# Mutating a nanobody against Brochothrix AnsR

The target, the putative HTH-type transcriptional regulator AnsR from Brochothrix (possibly one domain of it): MEILKSLRQTTKLRQVDIANALGIARTTYAMYETGQRTPDKDMLMKLASFFEVSVDYLIGYESTPIEMSHLAENDLLDWYRLLPEADPADLQKLKKIWDIIKED

The starting nanobody: QVQLQESGGGLVQAGGSLRLSCAASGTTSSIGSSGWYRQAPGKERELVAGIFNGIGAGYADSVKGRFTISRDNAKNTVYLQMNSLKPEDTAVYYCAVGAQDLGYPGGGYWYWGQGTQVTVSS

Predicted structure:
């Protein structure tokens, strides 16, 4: 699973560090990264928990929530995902503009 | 985003004790998997101790029986109690915390502290 290598590089950990955390041999973990060995269900759940990602993300199943699919289809999803981090004052301005647009 | 504030480092005599703290802020959920890492001059960063969701606590062999990791979920804070310190424990200690973050693929991200120096003199 090449996704595991990318996730590990984000954590700045060595393969041996992750293997020790999981209670497995470093070579076993290395085989997960190369795809020579497939993690079972329990190991997938541990890996997802360790890296703080969903199991769907690990296995390459793209899961946009259904209620957000229209945002993705209209190229708005990236913009929407920025809103929770936006300055509340800017969000209030956006709401005022929205209210104006939705009238009439 | 999540911000980490580390504290508790410093200079201590061999055989002494220190307690490191890492407080996480800027998240609406409890912190997830958490750990303490260290890097001595000229060496690679290594995991010292971790609390890993779905797995439990783990320790490097060099610190087993001397160090204890714990977590206070109400305070979103991770602790490392370091007892029987040795000069070879001298390093910069880093806190790392996994947390949910919808701004990243997969819904989460790992955050790192700035590091706190621990120096153990003989």
């Amino acid at each position: 699973m090449e996704i595991l290598k990318s996730l590990r590089q984000t954590t700045k950990l060595r393969q041996v560090d992750i293997a020790n955390a999981l209670g497995i041999a470093r070579t076993t973990y290395a085989m997960y990264e190369t795809g020579q060995r497939t993690p079972d269900k329990d190991m997938l759940m541990k890996l997802a928990s360790f890296f703080e990602v969903s199991v769907d993300y690990l296995i390459g199943y793209e899961s946009t929530p259904i209620e957000m699919s229209h945002l993705a289809e209209n190229d708005l999803l990236d913009w929407y995902r920025l809103l929770p981090e936006a300055d509340p004052a800017d969000l209030q301005k956006l709401k005022k503009i929205w209210d104006i647009i939705k009238e009439d | 985003q999540v911000q980490l504030q580390e504290s508790g480092g410093g200079l201590v005599q061999a055989g002494g004790s220190l307690r490191l703290s890492c407080a996480a802020s800027g998240t609406t959920s409890s912190i997830g998997s958490s750990g303490w890492y260290r890097q001595a001059p000229g060496k690679e960063r290594e995991l010292v101790a971790g609390i890993f969701n779905g797995i439990g606590a783990g320790y490097a062999d060099s610190v087993k029986g001397r160090f204890t990791i714990s977590r206070d979920n109400a305070k979103n804070t991770v602790y490392l109690q370091m007892n029987s310190l040795k000069p070879e424990d001298t390093a910069v200690y880093y806190c790392a915390v996994g947390a949910q973050d919808l701004g990243y693929p997969g819904g989460g991200y790992w955050y790192w502290g700035q590091g706190t120096q621990v120096t153990v003199s003989s």

The target site includes helix residues T11, D17, A21, S49, F50 and F51 and loop residues L13, R14 and E52. Numbering runs sequentially along each chain, without an antibody scheme. Nothing here is measured in a lab: structures and outcomes are all computed. Each variant is compared with the baseline, the best design so far, initially the starting nanobody.

## G to N at position 98, G to R at position 106

With these CDR3 mutations, is binding tightened or loosened? Loosened, by the look of the prediction. Neither the start nor the variant docks convincingly, so contacts offer no explanation. Both mutations are dropped.

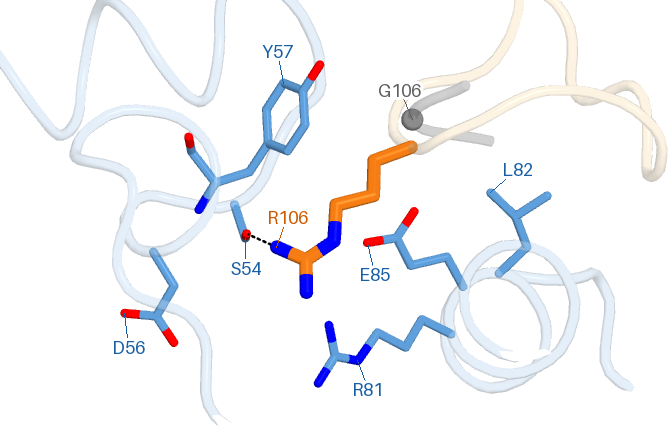
G to R at position 106 near target Y57 and E85, with the old binder overlaid on the new pose (old side chain gray, new orange, target blue). Dashes in these pictures mark polar contacts in a single prediction; the text goes by what most predictions agree on, which may be fewer bonds.

## S to N at position 33, G to R at position 58, G to S at position 98, D to G at position 101

How do these mutations change engagement with the target? They greatly strengthen predicted engagement, and a credible pose emerges. In CDR1, N33 lies against target F50 and hydrogen-bonds to its backbone. In CDR2, R58 rests on target A21 and bonds to the backbone of target N20. In CDR3, S98 bonds to target E52, while G101 makes no lasting contact. The new polar groups plausibly anchor the loops, though no mutation can be credited alone. All four enter the baseline.

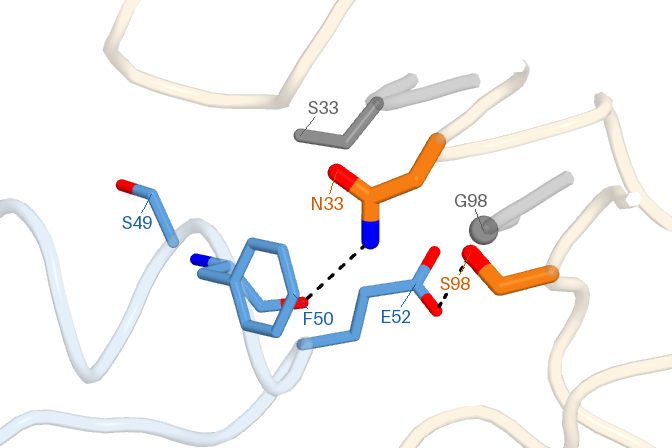
S to N at position 33 and G to S at position 98, with target S49, F50 and E52.

## N to H at position 33, L to G at position 102, G to P at position 108, W to Y at position 110

Do these mutations do anything to binding? Yes, they sharply weaken predicted binding, leaving no reliable pose. In the baseline, CDR3's L102 touches target D78, G108 makes a backbone hydrogen bond with target F51, and W110 covers target T11, L13 and F50. Proline lacks a backbone NH and tyrosine offers less surface, so several contacts may suffer together. The baseline stays.

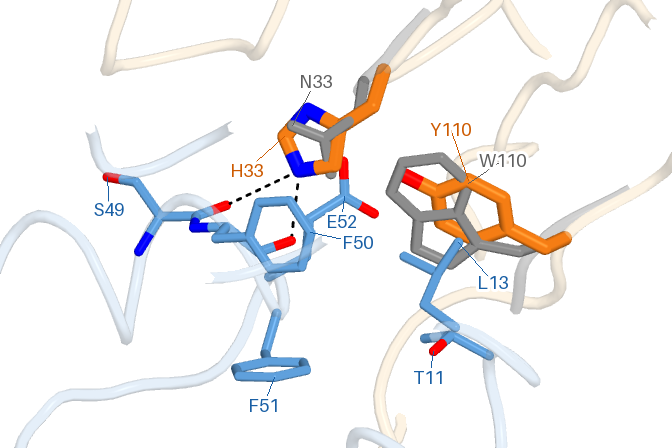
W to Y at position 110 and N to H at position 33, with target T11, L13 and F50.

## N to Q at position 33, F to L at position 52

How does this variant fare against the baseline? It is predicted to fare far worse, with no dependable pose. Binder F52, in CDR2, normally sits against target A21 and F50. Leucine removes its flat ring, while glutamine pushes the amide at 33 one carbon farther out. Either could spoil the fit around target F50, and neither is kept.

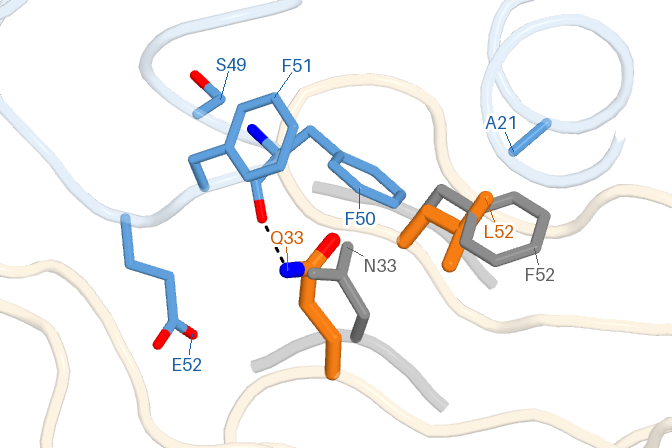
N to Q at position 33 and F to L at position 52, with target A21 and F50.

## N to R at position 33, W to Y at position 110

How does binding shift, if at all? It is predicted to shift steeply downward, and the docking becomes uncertain. Both original residues touch target F50, so a long, charged arginine and a smaller ring may disturb the same patch. The pair is discarded.

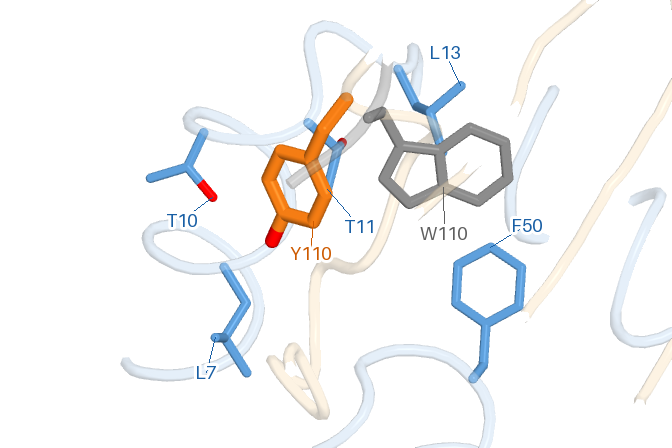
W to Y at position 110, overlaid on the earlier pose beside target T11, L13 and F50.

## R to G at position 58, L to S at position 102

Does this pair tighten or loosen binding? It loosens modelled binding. The short replacements give up contacts with target N20, A21 and D78. Framework R45 also loses its salt bridge to target D17, and a new contact between binder Y37 and target L13 apparently cannot compensate. The baseline holds.

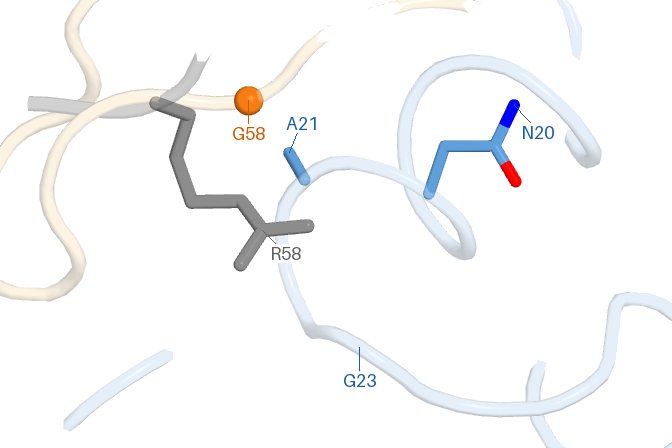
R to G at position 58, with target N20, A21 and G23.

## Y to Q at position 104, Y to V at position 109

How do these CDR3 mutations change engagement? They strengthen it in the prediction. Y104 hydrogen-bonds to target T10 and Y109 grazes it, whereas neither replacement touches the target consistently. The contacts do not explain the gain, but that hydrogen bond appears dispensable. Both mutations carry forward.

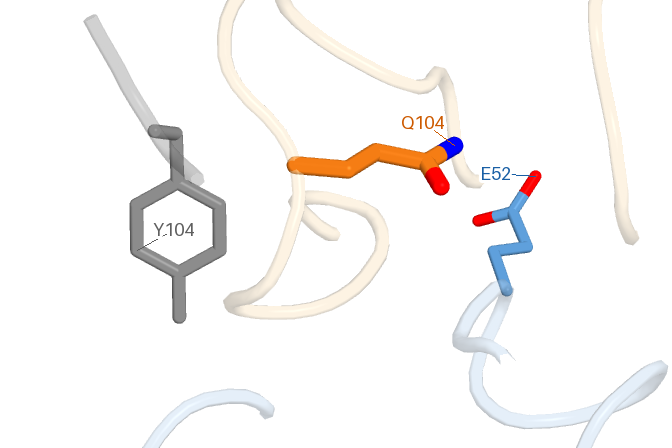
Y to Q at position 104 with target E52, the old binder overlaid on the new pose.

## N to H at position 33, G to P at position 108

Does this pair affect binding at all? Yes, it weakens predicted binding greatly. H33 keeps the bond to target F50 and adds one to the backbone of target S49, though binder N53 stops pressing on S49. P108 touches target T11, F51 and E52 but forfeits the backbone bond to F51, a plausible cost that extra packing does not repay. Neither mutation stays.

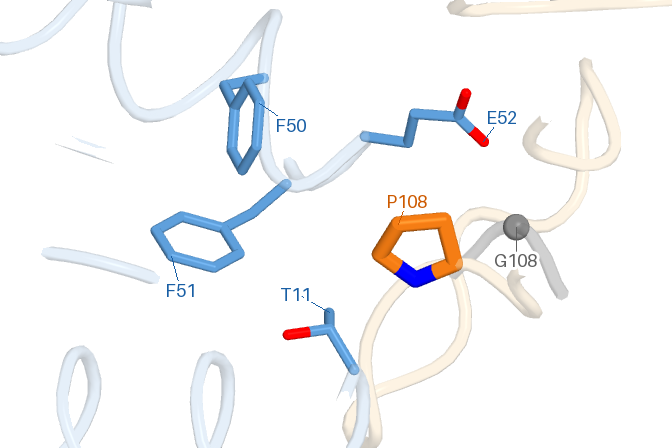
G to P at position 108 with target T11, F51 and E52, the old binder overlaid on the new pose.

## G to S at position 32, A to T at position 57

How does this variant compare with the baseline? It is expected to fare better. In CDR1, G32 only brushes target E52, whereas S32 rests against it and forms a hydrogen bond, as suits a hydroxyl beside a carboxylate. Position 57, in CDR2, has no stable contact either way, while binder I55 gains one with target F50. Serine looks the likelier contributor, but is not tested alone. Both join the baseline.

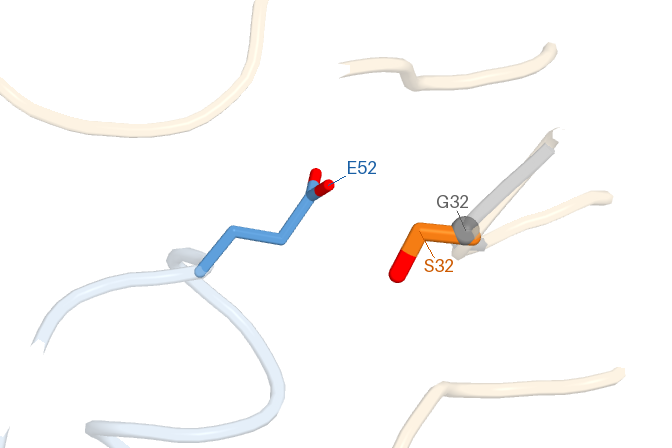
G to S at position 32, with target E52.

## S to F at position 98, G to P at position 106

Which way, if any, does binding shift? Far downward, according to the prediction. F98 touches target E52 but cannot replace serine's hydrogen bond, and binder Q100 loses its bond to that residue's backbone. P106 gives up glycine's light contacts with target L7, V53 and Y57. New framework contacts seem a poor exchange for this polar network, and the baseline stands.

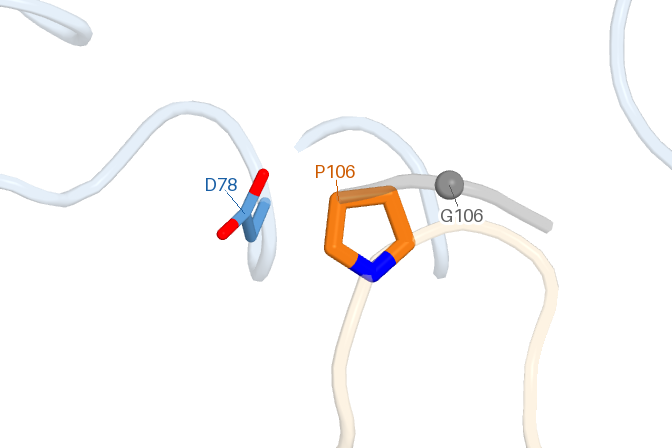
G to P at position 106 with target D78, the old binder overlaid on the new pose.

## F to Y at position 52, I to Y at position 55, R to K at position 58, G to E at position 108

Is binding tightened or loosened here? Much loosened, the prediction suggests, with no trustworthy pose. The three original CDR2 residues all meet target A21, and I55 also contacts target L22, K46 and F50. Tyrosines may crowd this largely nonpolar patch, while E108 could repel target E52. None is retained.

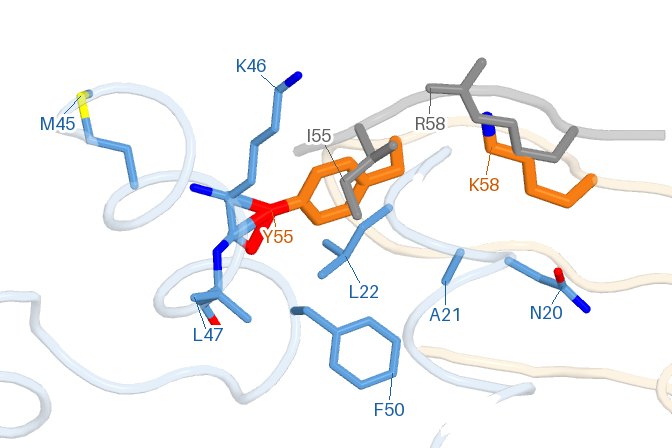
I to Y at position 55 and R to K at position 58, with target A21, L22 and F50.

## I to P at position 55, G to D at position 108

What happens to engagement with this pair? Computed engagement weakens sharply. P55 still meets target A21 and L22 but no longer K46 or F50. D108 preserves the backbone bond to target F51 yet puts negative charge beside target E52, which trades its bonds with binder S98 and Q100 for one with binder N53. Lost packing and repulsion probably both matter. The baseline is unchanged.

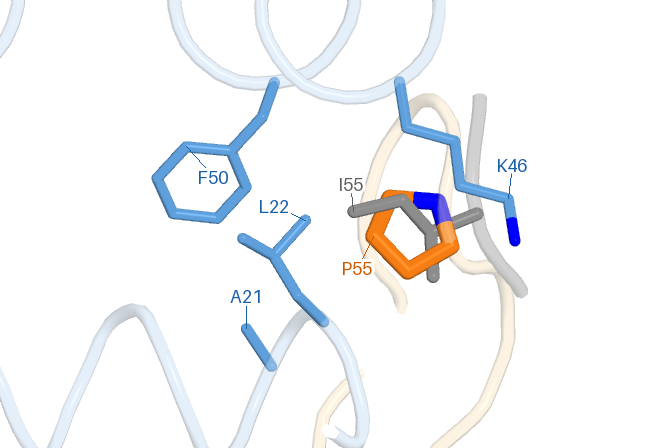
I to P at position 55, with target A21, L22, K46 and F50.

## G to D at position 54, R to G at position 58, G to D at position 107, W to R at position 110

Do these mutations alter binding? Yes, predicted binding falls heavily and no clear pose remains. G54 normally skims target K46 and S49, and G107 skims target L7 and the F51–V53 stretch, so aspartates may not fit. The variant also removes R58's contact with target A21 and puts charge where W110 covers a hydrophobic patch. It is set aside.

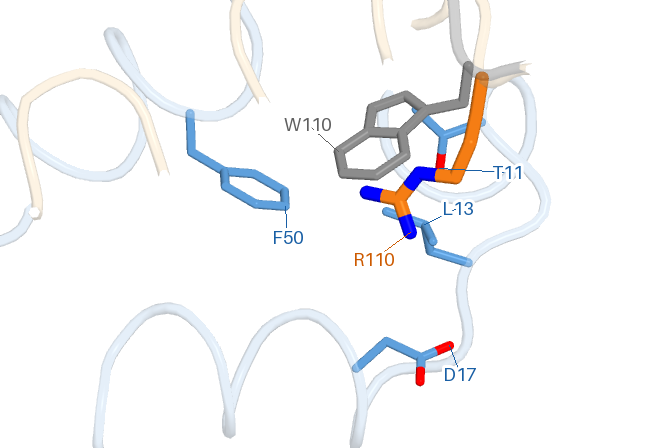
W to R at position 110, overlaid on the earlier pose beside target T11, L13 and F50.

## N to D at position 53, W to F at position 110

How does this variant fare? Far worse than the baseline, as modelled. In CDR2, D53 loses asparagine's bond to the backbone of target S49, likely because a carboxylate cannot donate one. F110 touches the same target residues as tryptophan, though with a smaller ring. Binder S32, I55 and Q100 also lose contacts, and both mutations are dropped.

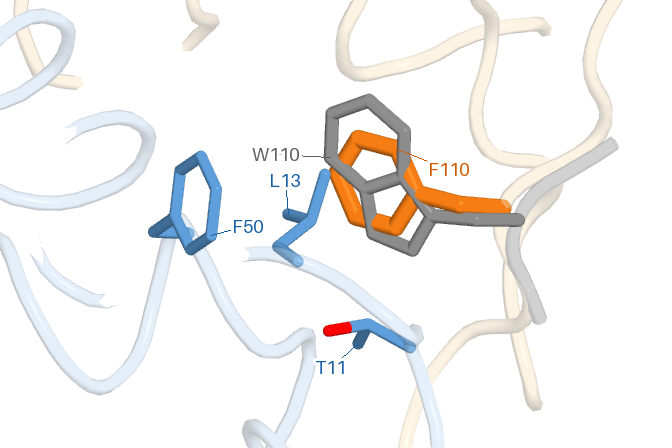
W to F at position 110, with target T11, L13 and F50.

## N to M at position 33, I to V at position 55, L to I at position 102, G to R at position 107

Where do these mutations move binding? Strongly downward in the prediction. M33 touches target F50 without hydrogen-bonding, and the shorter V55 retains only target L22. Position 102 now has no persistent contact with either side chain. R107 reaches target L7, T10 and E52, but neighboring G108 loses its backbone bond, suggesting a displaced loop. The baseline remains.

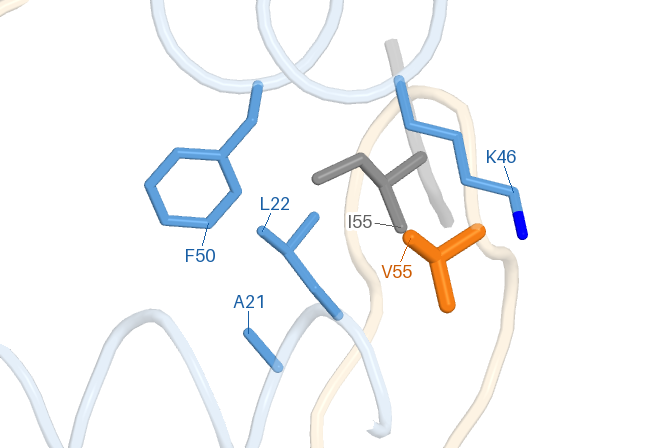
I to V at position 55, with target A21, L22, K46 and F50.

## N to T at position 33, F to Y at position 52, N to Y at position 53, G to K at position 106

Does this combination tighten or loosen binding? It is predicted to loosen it greatly, with no settled pose. Both asparagines that bond to the target backbone at S49 and F50 disappear, which may suffice, although the added hydroxyl at 52 and lysine at 106 could contribute. Nothing carries forward.

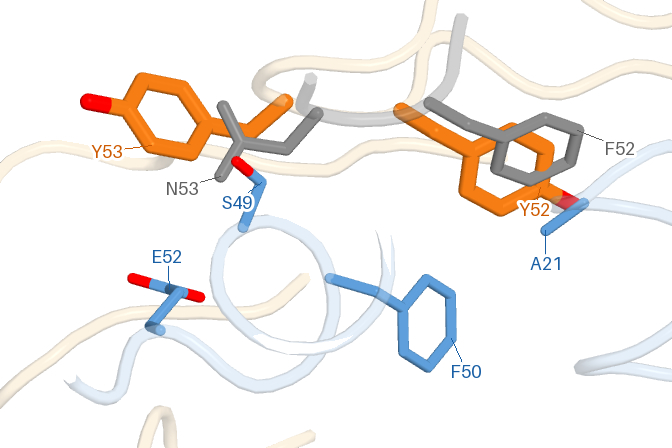
N to Y at position 53 and F to Y at position 52, with target A21, S49 and F50.

## N to Q at position 33, R to E at position 58, L to Y at position 102, G to S at position 106

How does engagement respond? Predicted engagement is much weaker. Q33 keeps the bond to target F50 and adds one to target E52, but binder N53 loses its bond and I55 leaves target F50. E58 only grazes target N20 and A21, while Y102 and S106 make glancing contacts. Preserving one bond seemingly does not preserve the surrounding fit. The variant is discarded.

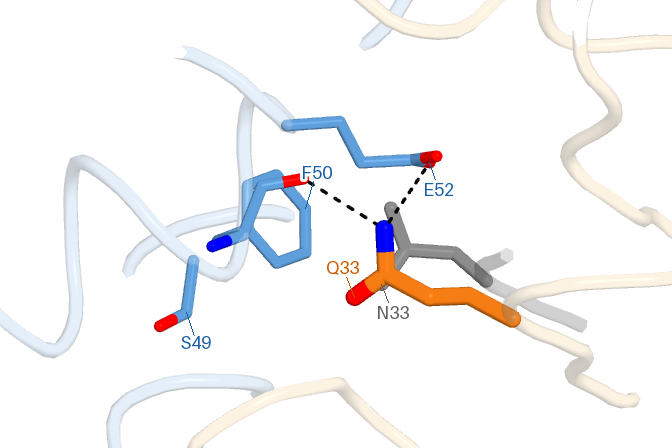
N to Q at position 33, with target S49, F50 and E52.

## R to G at position 58, W to Y at position 110

Does this pair do anything to binding? Yes, it weakens modelled binding greatly. G58 scarcely reaches target A21, and Y110 keeps target T11 but loses L13 and F50. Binder N33 also stops packing against target F50, and framework contacts rearrange. Thinner hydrophobic coverage is a plausible cause, and the baseline stays.

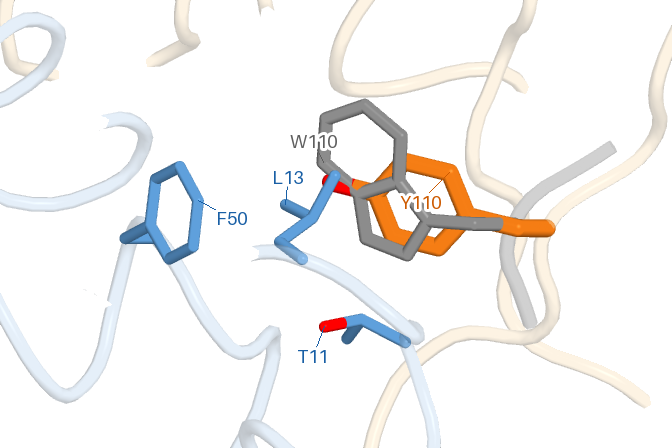
W to Y at position 110, with target T11, L13 and F50.

## What the target wants

The best design, predicted to bind far better than the start, carries S32, N33, T57, R58, S98, G101, Q104 and V109: QVQLQESGGGLVQAGGSLRLSCAASGTTSSISNSGWYRQAPGKERELVAGIFNGIGTRYADSVKGRFTISRDNAKNTVYLQMNSLKPEDTAVYYCAVSAQGLGQPGGGVWYWGQGTQVTVSS

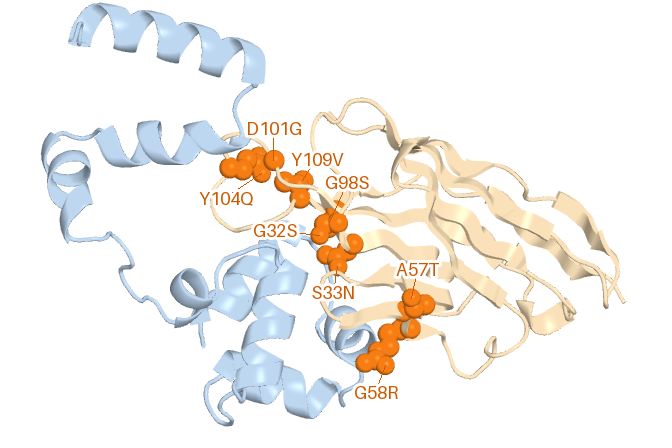
The final complex, with the target pale blue, the binder pale orange and side chains that differ from the start as orange spheres.

The predictions favor hydrophobic cover around target F50: binder F52 and I55 on the A21 side, supported by R58, and W110 on the L13 side, supported by framework W112. They also favor a precise polar fit along target S49 to E52. Binder N53 and N33 bond to the backbone of target S49 and F50, G108 pairs with target F51, and S32, S98 and Q100 bond to target E52. Framework E44 and R45 add salt bridges to target R14 and D17.

Because mutations always come in groups, the cautions are inferences. The predictions favor keeping both asparagines and R58, and avoiding smaller side chains at 55 or 110, tyrosines crowding the A21 patch, bulk at 98, and proline or acidic residues in the glycine stretch from 106 to 108.